The target is an Hpt domain-containing protein from Pseudomonadaceae, a member of a family known for relaying phosphoryl groups in bacterial signalling. Its binding site lies across helices and combines a hydrophobic patch with polar and charged side chains.

Target sequence: MSDALPDLDDDVLAALRELMQDDYPLLVDTFTRDAELRLRQLQSHLQDSDWRALRYSAHSFKGSCGNMGALALQELCLQVEVAADSADEATVRALLSQMHTDFQRVADRLRCA

Starting binder, 80 residues: MEKIIKKLIEVLNRYAKILKGPKGEEEEEEEAEEIEKELEEIVEEVEEEEDEDKEEVLWLLRILLNLIINMIPYLRRLKN

Backbone model:
Amino acid sequence: MSDALPDLDDDVLAALRELMQDDYPLLVDTFTRDAELRLRQLQSHLQDSDWRALRYSAHSFKGSCGNMGALALQELCLQVEVAADSADEATVRALLSQMHTDFQRVADRLRCA
Amino acid sequence: MEKIIKKLIEVLNRYAKILKGPKGEEEEEEEAEEIEKELEEIVEEVEEEEDEDKEEVLWLLRILLNLIINMIPYLRRLKN
């Protein structure tokens, strides 16, 4: 039994492609551009040591990732929420770095699908 | 349900234009707020339907609401 969360839920992606059809590329482009903005927001909140804003933004991005089936990113958002509650700057910084890396892989897969 | 999905695609296009444009403009915040109100009205319209496609439409609505709701606070910060 695997413990690892996938980058993307293939069943969710198949359902989104069926629903969106020719508009699927628009959804992908919009989600990825929005995600880039949210990652910048998280970094900004960390720089400002605004732990409540950081937690709120992570919580919201977690929902967006879940809706798109980005399960590994969703889990990282949860970990950011927890670290923000403890004001653990080093952990949040490491998690955001990993989120950036994982997001690039997810975005590449979404665009190539 | 087909016409509701078309409305949602149009909303997605409008949001995509906001993301591609300059940030912090009063017009962009106003457009984002209008989109949110339109999505809320569509939620009420869908809740009154008894169509089997209702769950797919609600799913797309949830995606769009999550995208839009996060943008509004960001745009307000840039204005202030």

The structures and binding effects described here come from computation, not measurement.

The binder meets the site with helices 1 and 3. Target V12, A15, L16, L19, M20, L26, L27 and M68 supply nonpolar surface, while target D23, D29, T30, R33, D34, R38 and N67 supply polar groups. Every replacement is in the binder, and each variant is built on and compared with the current lead, initially the starting design.

## Position 59

Is W59R predicted to be affinity-enhancing, affinity-reducing or affinity-neutral?

Affinity-enhancing, and the variant becomes the current lead. In helix 3, tryptophan rests against target V12, A15 and L16 and hydrogen-bonds to the backbone of target N67. Arginine gives up only target A15, while binder I5, L60 and I63 gain hydrophobic contacts. Its flexible chain may let the helices settle closer while still providing a hydrogen-bond donor.

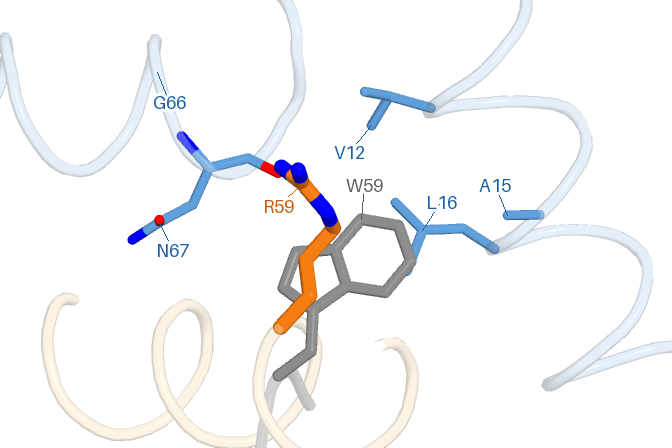
W59R near target V12, A15, L16, G66 and N67, with the old side chain gray, the new one orange and target residues blue. Throughout, dashed lines are the polar contacts of just the one model drawn; the text follows the consensus of the predictions, so the two can differ.

## Positions 71 and 74

Does M71D with Y74F help or hurt predicted binding?

It hurts badly, so the current lead stays. In helix 3, M71 grazes target D34 and L37, but aspartate finds no stable partner. Y74 lies against target L37, whereas phenylalanine only brushes target Y56. Binder N66 also loses hydrogen bonds. An acid near target D34 may be unfavorable, though either replacement could be responsible.

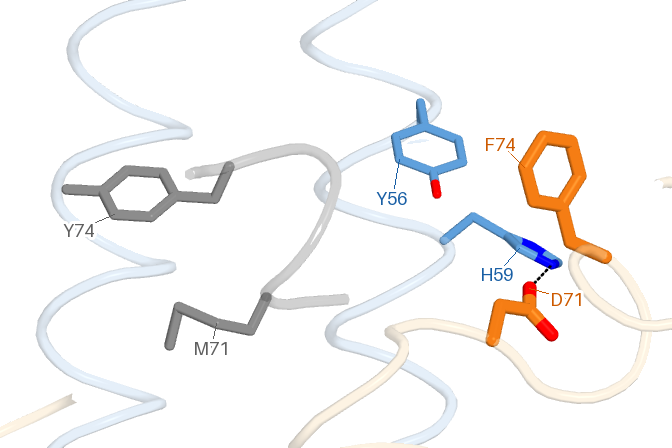
Y74F and M71D with target Y56 and H59, the old binder overlaid on the new pose.

## Positions 13 and 19

Does the modelled binding of the N13K, L19Q variant retain, exceed or fall short of the current lead's?

It exceeds it, and both helix 1 replacements carry forward. Binder L19 contacts target T30, R33 and D34. Glutamine keeps target T30 and R33 and adds a hydrogen bond to the T30 backbone, plausibly suiting these polar surroundings better. K13 only skims target D23 and L26. Target D34 switches its hydrogen bond from binder Y15 to N70. Neither replacement is tested alone.

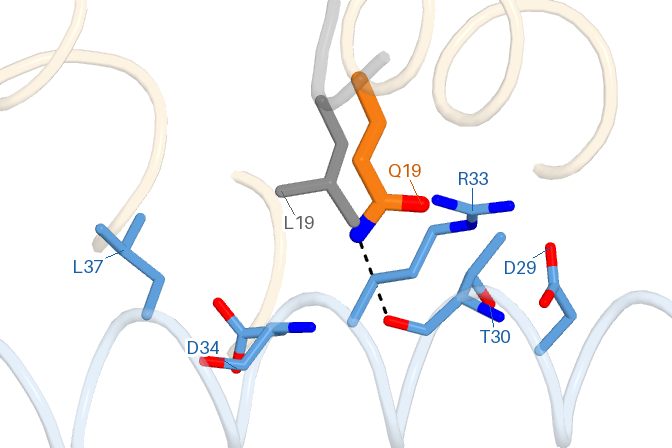
L19Q beside target D29, T30, R33, D34 and L37.

## Positions 25, 29 and 56

Is combining E25D, E29I and E56I likely to harm binding?

No, it is predicted to be beneficial, and this becomes the current lead. Binder positions 25, in a loop, and 29, in helix 2, have no lasting target contact before or after. In helix 3, E56 touches target A15, while isoleucine also reaches target L16 and L19. Removing charge from this hydrophobic patch may help, although the replacements share the credit. Binder K20 loses both its salt bridge to target D29 and its like-charge approach to target R33.

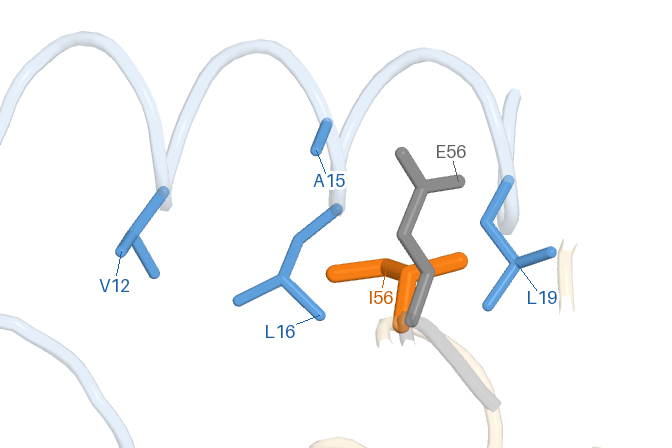
E56I beside target V12, A15, L16 and L19.

## Positions 12, 15 and 59

In the predictions, are L12N, Y15W and R59Q together affinity-enhancing, affinity-reducing or affinity-neutral?

Strongly affinity-reducing, and they are dropped. Binder L12 nestles against target L26, L27 and T30. Asparagine hydrogen-bonds to T30 but leaves L26. W15 loses the tyrosine's contact with target T30, and Q59 loses arginine's hold on target V12 and G66. The new hydrogen bond apparently cannot offset these combined losses.

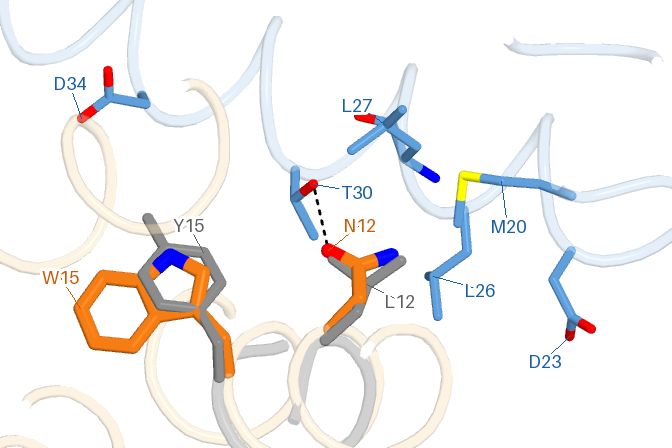
L12N and Y15W near target L26, L27, T30 and D34.

## Positions 9 and 59

Is I9L with R59S expected to help or hurt binding?

It is expected to hurt, leaving the current lead unchanged. In helix 1, leucine keeps the isoleucine's contact with target D23 and adds target M20. Serine, however, scarcely reaches target N67 and loses arginine's hydrogen bonds to the target backbone. Binder R62 and N66 also lose their bonds to target N67. Shortening residue 59 is the likelier cause, though it is not isolated here.

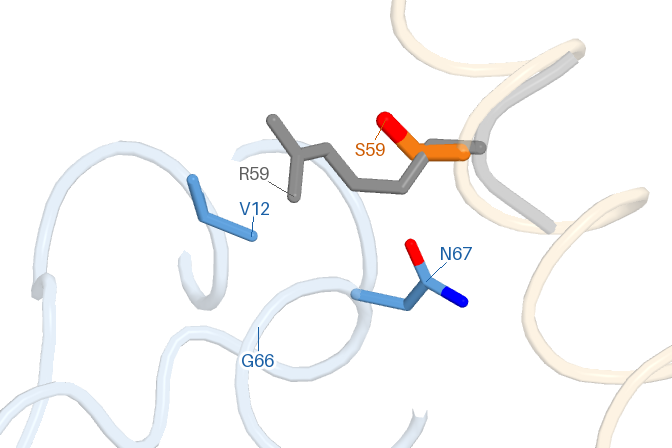
R59S near target V12, G66 and N67.

## Position 63

Does I63S retain, exceed or fall short of the current lead's predicted binding?

It falls short and is set aside. This helix 3 isoleucine fits against target L16, N67 and M68, whereas serine makes only glancing contact with target L27, N67 and M68. Binder R62 and N66 rearrange their hydrogen bonds. A small polar side chain probably leaves this largely hydrophobic space underfilled.

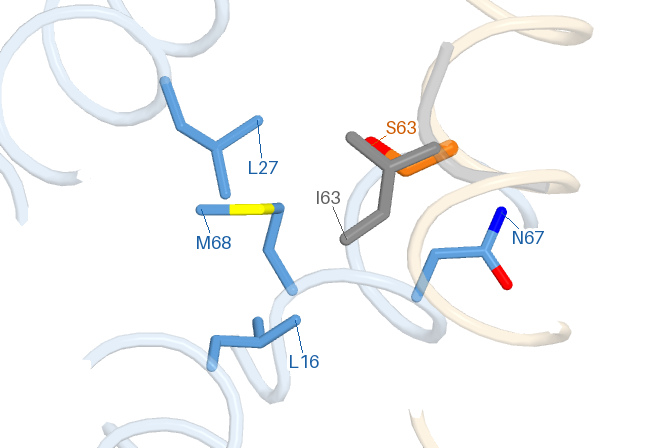
I63S among target L16, L27, N67 and M68.

## Positions 9, 12 and 70

Are I9Y, L12M and N70M together likely to harm binding?

Yes, the predicted harm is large, and none is kept. Y9 adds target L26 to its contact with target D23, and M12 trades target T30 for M20. In helix 3, M70 touches target R38, Y56 and S60 but cannot make asparagine's hydrogen bond to target D34. Binder A16, L60 and I63 lose hydrophobic contacts, suggesting that the bulkier set disturbs the fit.

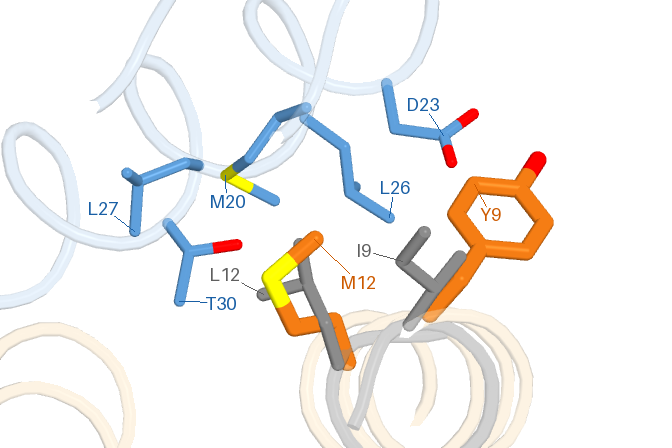
L12M and I9Y near target M20, D23, L26, L27 and T30.

## Positions 12, 63 and 77

Is the modelled effect of L12K, I63M and R77E affinity-enhancing, affinity-reducing or affinity-neutral?

Sharply affinity-reducing, so the current lead stands. The variant cannot be placed reliably on the target, and its contacts are unknown. In the current lead, L12 and I63 both engage hydrophobic target residues, while R77 in helix 3 has no consistent partner. A charge beside target L26 and L27 could be costly, but that is conjecture.

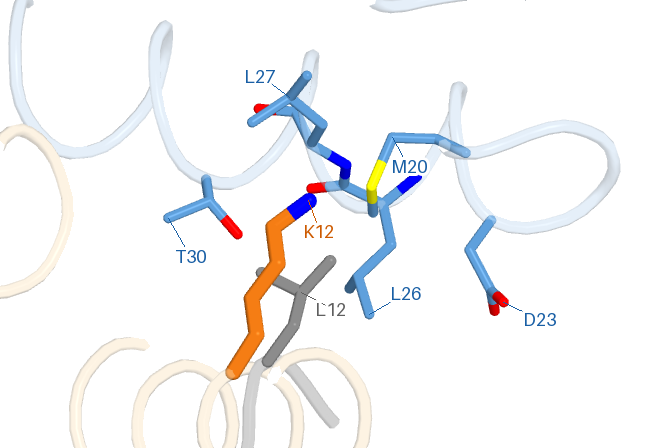
L12K with target M20, D23, L26, L27 and T30.

## Position 56

Does I56T help or hurt computed binding?

Neither, and isoleucine stays. Threonine touches target A15, L16 and L19 just as isoleucine does. Both are uncharged and branched near the backbone, so a compact side chain of this shape may suffice even when it carries a hydroxyl.

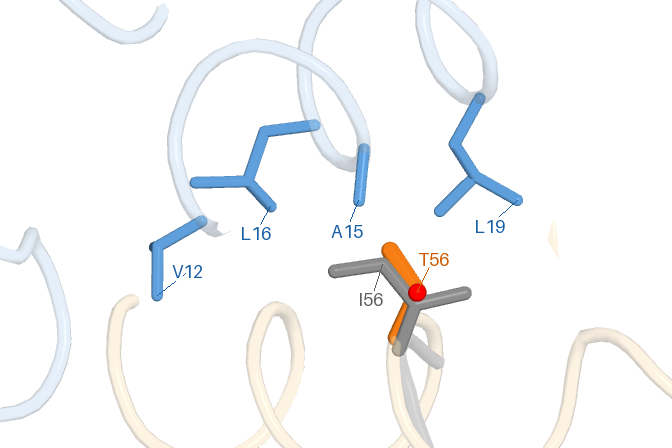
I56T beside target V12, A15, L16 and L19.

## Positions 13 and 57

Is the K13Q, V57I variant predicted to retain, exceed or fall short of the current lead's binding?

It roughly retains it and is not adopted. Glutamine, like lysine, only grazes target D23 and L26. In helix 3, isoleucine preserves valine's contact with target L19. The charge at binder position 13 therefore seems to matter little.

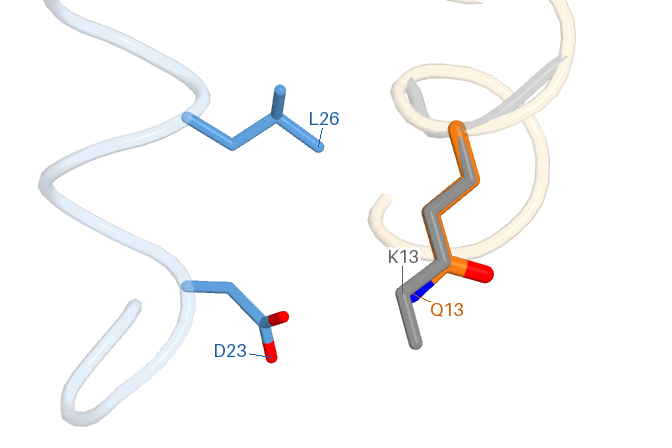
K13Q near target D23 and L26.

## Positions 12, 59 and 62

Is the combination of L12Y, R59E and R62K likely to harm binding?

Yes, severely in the prediction, and it is discarded. Y12 keeps leucine's partners and adds a hydrogen bond to target T30. E59, however, only brushes target G66 and N67, and its carboxylate cannot donate to backbone carbonyls as arginine can. K62 replaces arginine's packing and hydrogen bond at target N67 with a backbone hydrogen bond. A looser grip around target N67 may contribute, as may tyrosine's bulk.

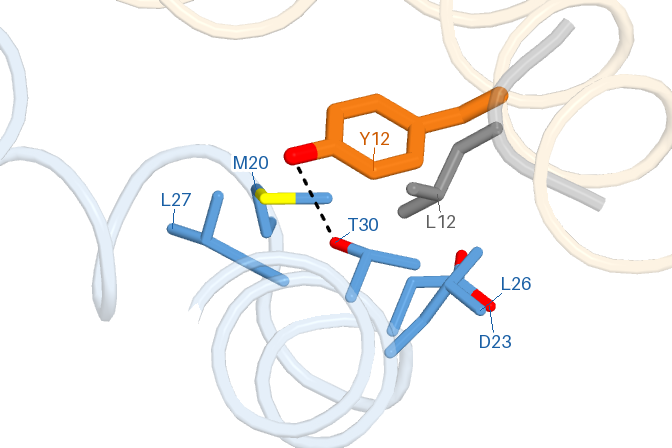
L12Y among target M20, D23, L26, L27 and T30.

## Positions 19, 64 and 70

Are Q19L, L64Y and N70F together expected to be affinity-enhancing, affinity-reducing or affinity-neutral?

Heavily affinity-reducing, and the current lead remains. Leucine loses glutamine's hydrogen bond to the target T30 backbone. F70 lies against target L37, R38 and Q41 but gives up the bond to target D34. Binder L64, in helix 3, hardly meets target L27, whereas tyrosine presses on target L27 and T30 and hydrogen-bonds to the latter. Binder L12 loses its contacts there, so tyrosine may be crowding it out.

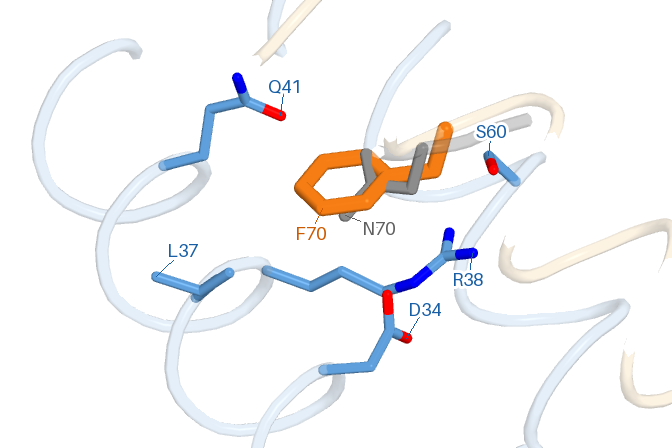
N70F near target D34, L37, R38, Q41 and S60.

## Positions 12 and 60

Does L12Y with L60F help or hurt modelled binding?

It hurts greatly, and neither is retained. Y12 adds target M20 and a hydrogen bond to target T30. In helix 3, L60 contacts target L19, M20 and L27, but phenylalanine loses L27. Binder I56 and V57 also part from target L19. The rings may be too bulky for the space these leucines fill.

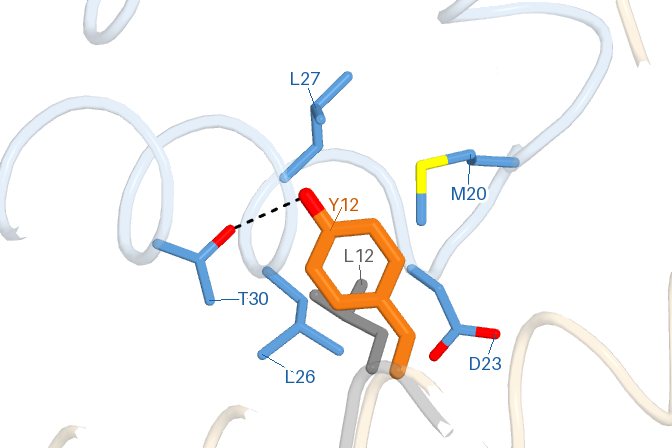
L12Y with target M20, D23, L26, L27 and T30.

## Positions 62 and 66

Does the R62H, N66Q variant retain, exceed or fall short of the current lead's computed binding?

It retains about the same level, and the current lead is kept. Histidine loses arginine's hydrogen bond to target N67 and only skims it. Q66 also lets go of target N67, but preserves asparagine's backbone bond to target R38 and contact with target S64, while adding hydrogen bonds to target R38 and S60. These helix 3 gains and losses may cancel.

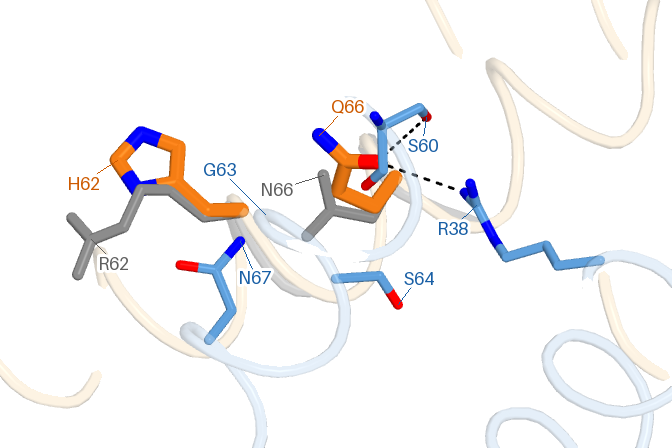
N66Q and R62H near target R38, S60, S64 and N67.

## Position 15

Is Y15H likely to harm binding?

No, it is predicted to be neutral, and tyrosine stays. Either ring leans on target T30 from helix 1, and binder N70 gains a hydrogen bond to target Q41. The smaller ring appears sufficient for this contact.

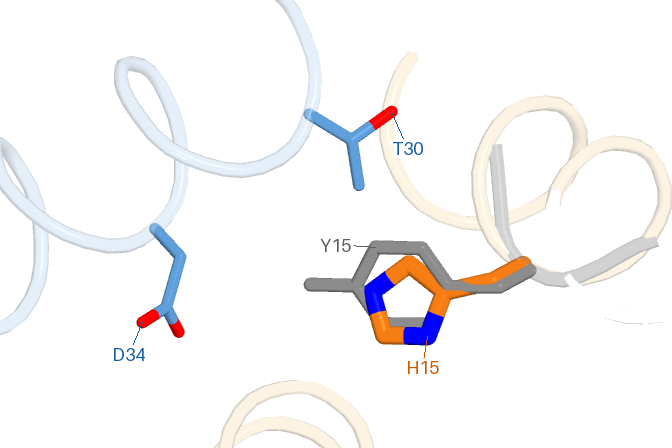
Y15H beside target T30 and D34.

## Position 59

Is R59N computed to be affinity-enhancing, affinity-reducing or affinity-neutral?

Affinity-reducing, so arginine remains. Asparagine keeps the hydrogen bond to the target N67 backbone but loses the one to target G66, along with packing against target V12 and N67. Binder R62 and N66 also lose their bonds to target N67. This lone replacement suggests that arginine's reach and multiple donors support the surrounding network.

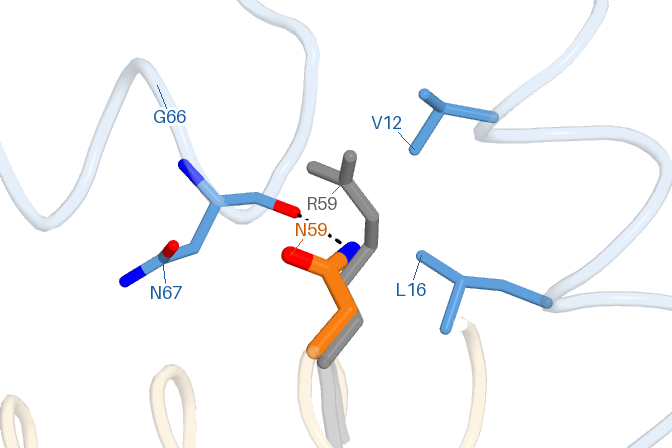
R59N near target V12, L16, G66 and N67.

## Positions 66 and 74

Is N66T with Y74L predicted to help or hurt binding?

It is predicted to hurt and is not taken up. Threonine keeps the backbone bond to target R38 but loses asparagine's contact with target S64 and hydrogen bond to target N67. L74 still touches target L37, and binder K20 regains its salt bridge to target D29. Threonine's shorter reach is a plausible cause, though the smaller residue at 74 may contribute.

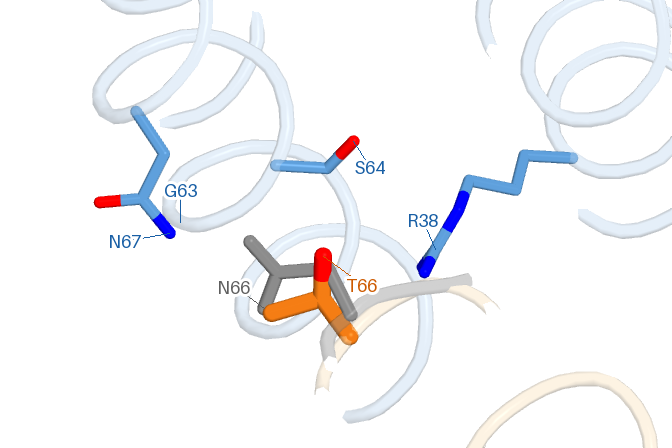
N66T near target R38, G63, S64 and N67.

## What the target wants

The best design carries W59R, N13K, L19Q, E25D, E29I and E56I. Its interface is modelled with confidence, and its predicted binding is far better than that of the starting design.

Final sequence: MEKIIKKLIEVLKRYAKIQKGPKGDEEEIEEAEEIEKELEEIVEEVEEEEDEDKEIVLRLLRILLNLIINMIPYLRRLKN

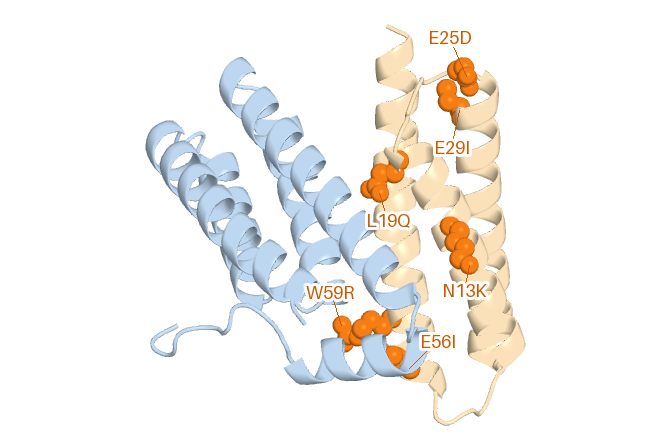
The whole final complex, with the target pale blue, the binder pale orange and side chains that differ from the start as orange spheres.

The predictions favor a hydrophobic centre of moderately sized aliphatic side chains: binder L12 against target L26, L27 and T30, L60 against target L19, M20 and L27, and I63 against target L16 and M68. Every variant replacing L12 fares far worse, although each carries other replacements too. Beside target A15, L16 and L19, binder position 56 accepts isoleucine or threonine.

Around this centre, they favor polar side chains with the right reach. The clearest case is binder R59, which bonds to the backbone of target G66 and N67 and outperforms both tryptophan and asparagine. Evidence from combined replacements also supports binder Q19 at target T30, N70 at target D34, and asparagine or glutamine at 66 near target R38 and S64. Binder positions 13, 15, 57 and 62 tolerate the similar or polar alternatives found in the neutral variants.

The predictions argue against shortening residue 59 or shrinking residue 63 to serine. More tentatively, they disfavor charge or aromatic bulk in the hydrophobic centre and an acid at binder position 71. An added hydrogen bond is a poor guide on its own, since several variants gain one while losing packing and predicted affinity.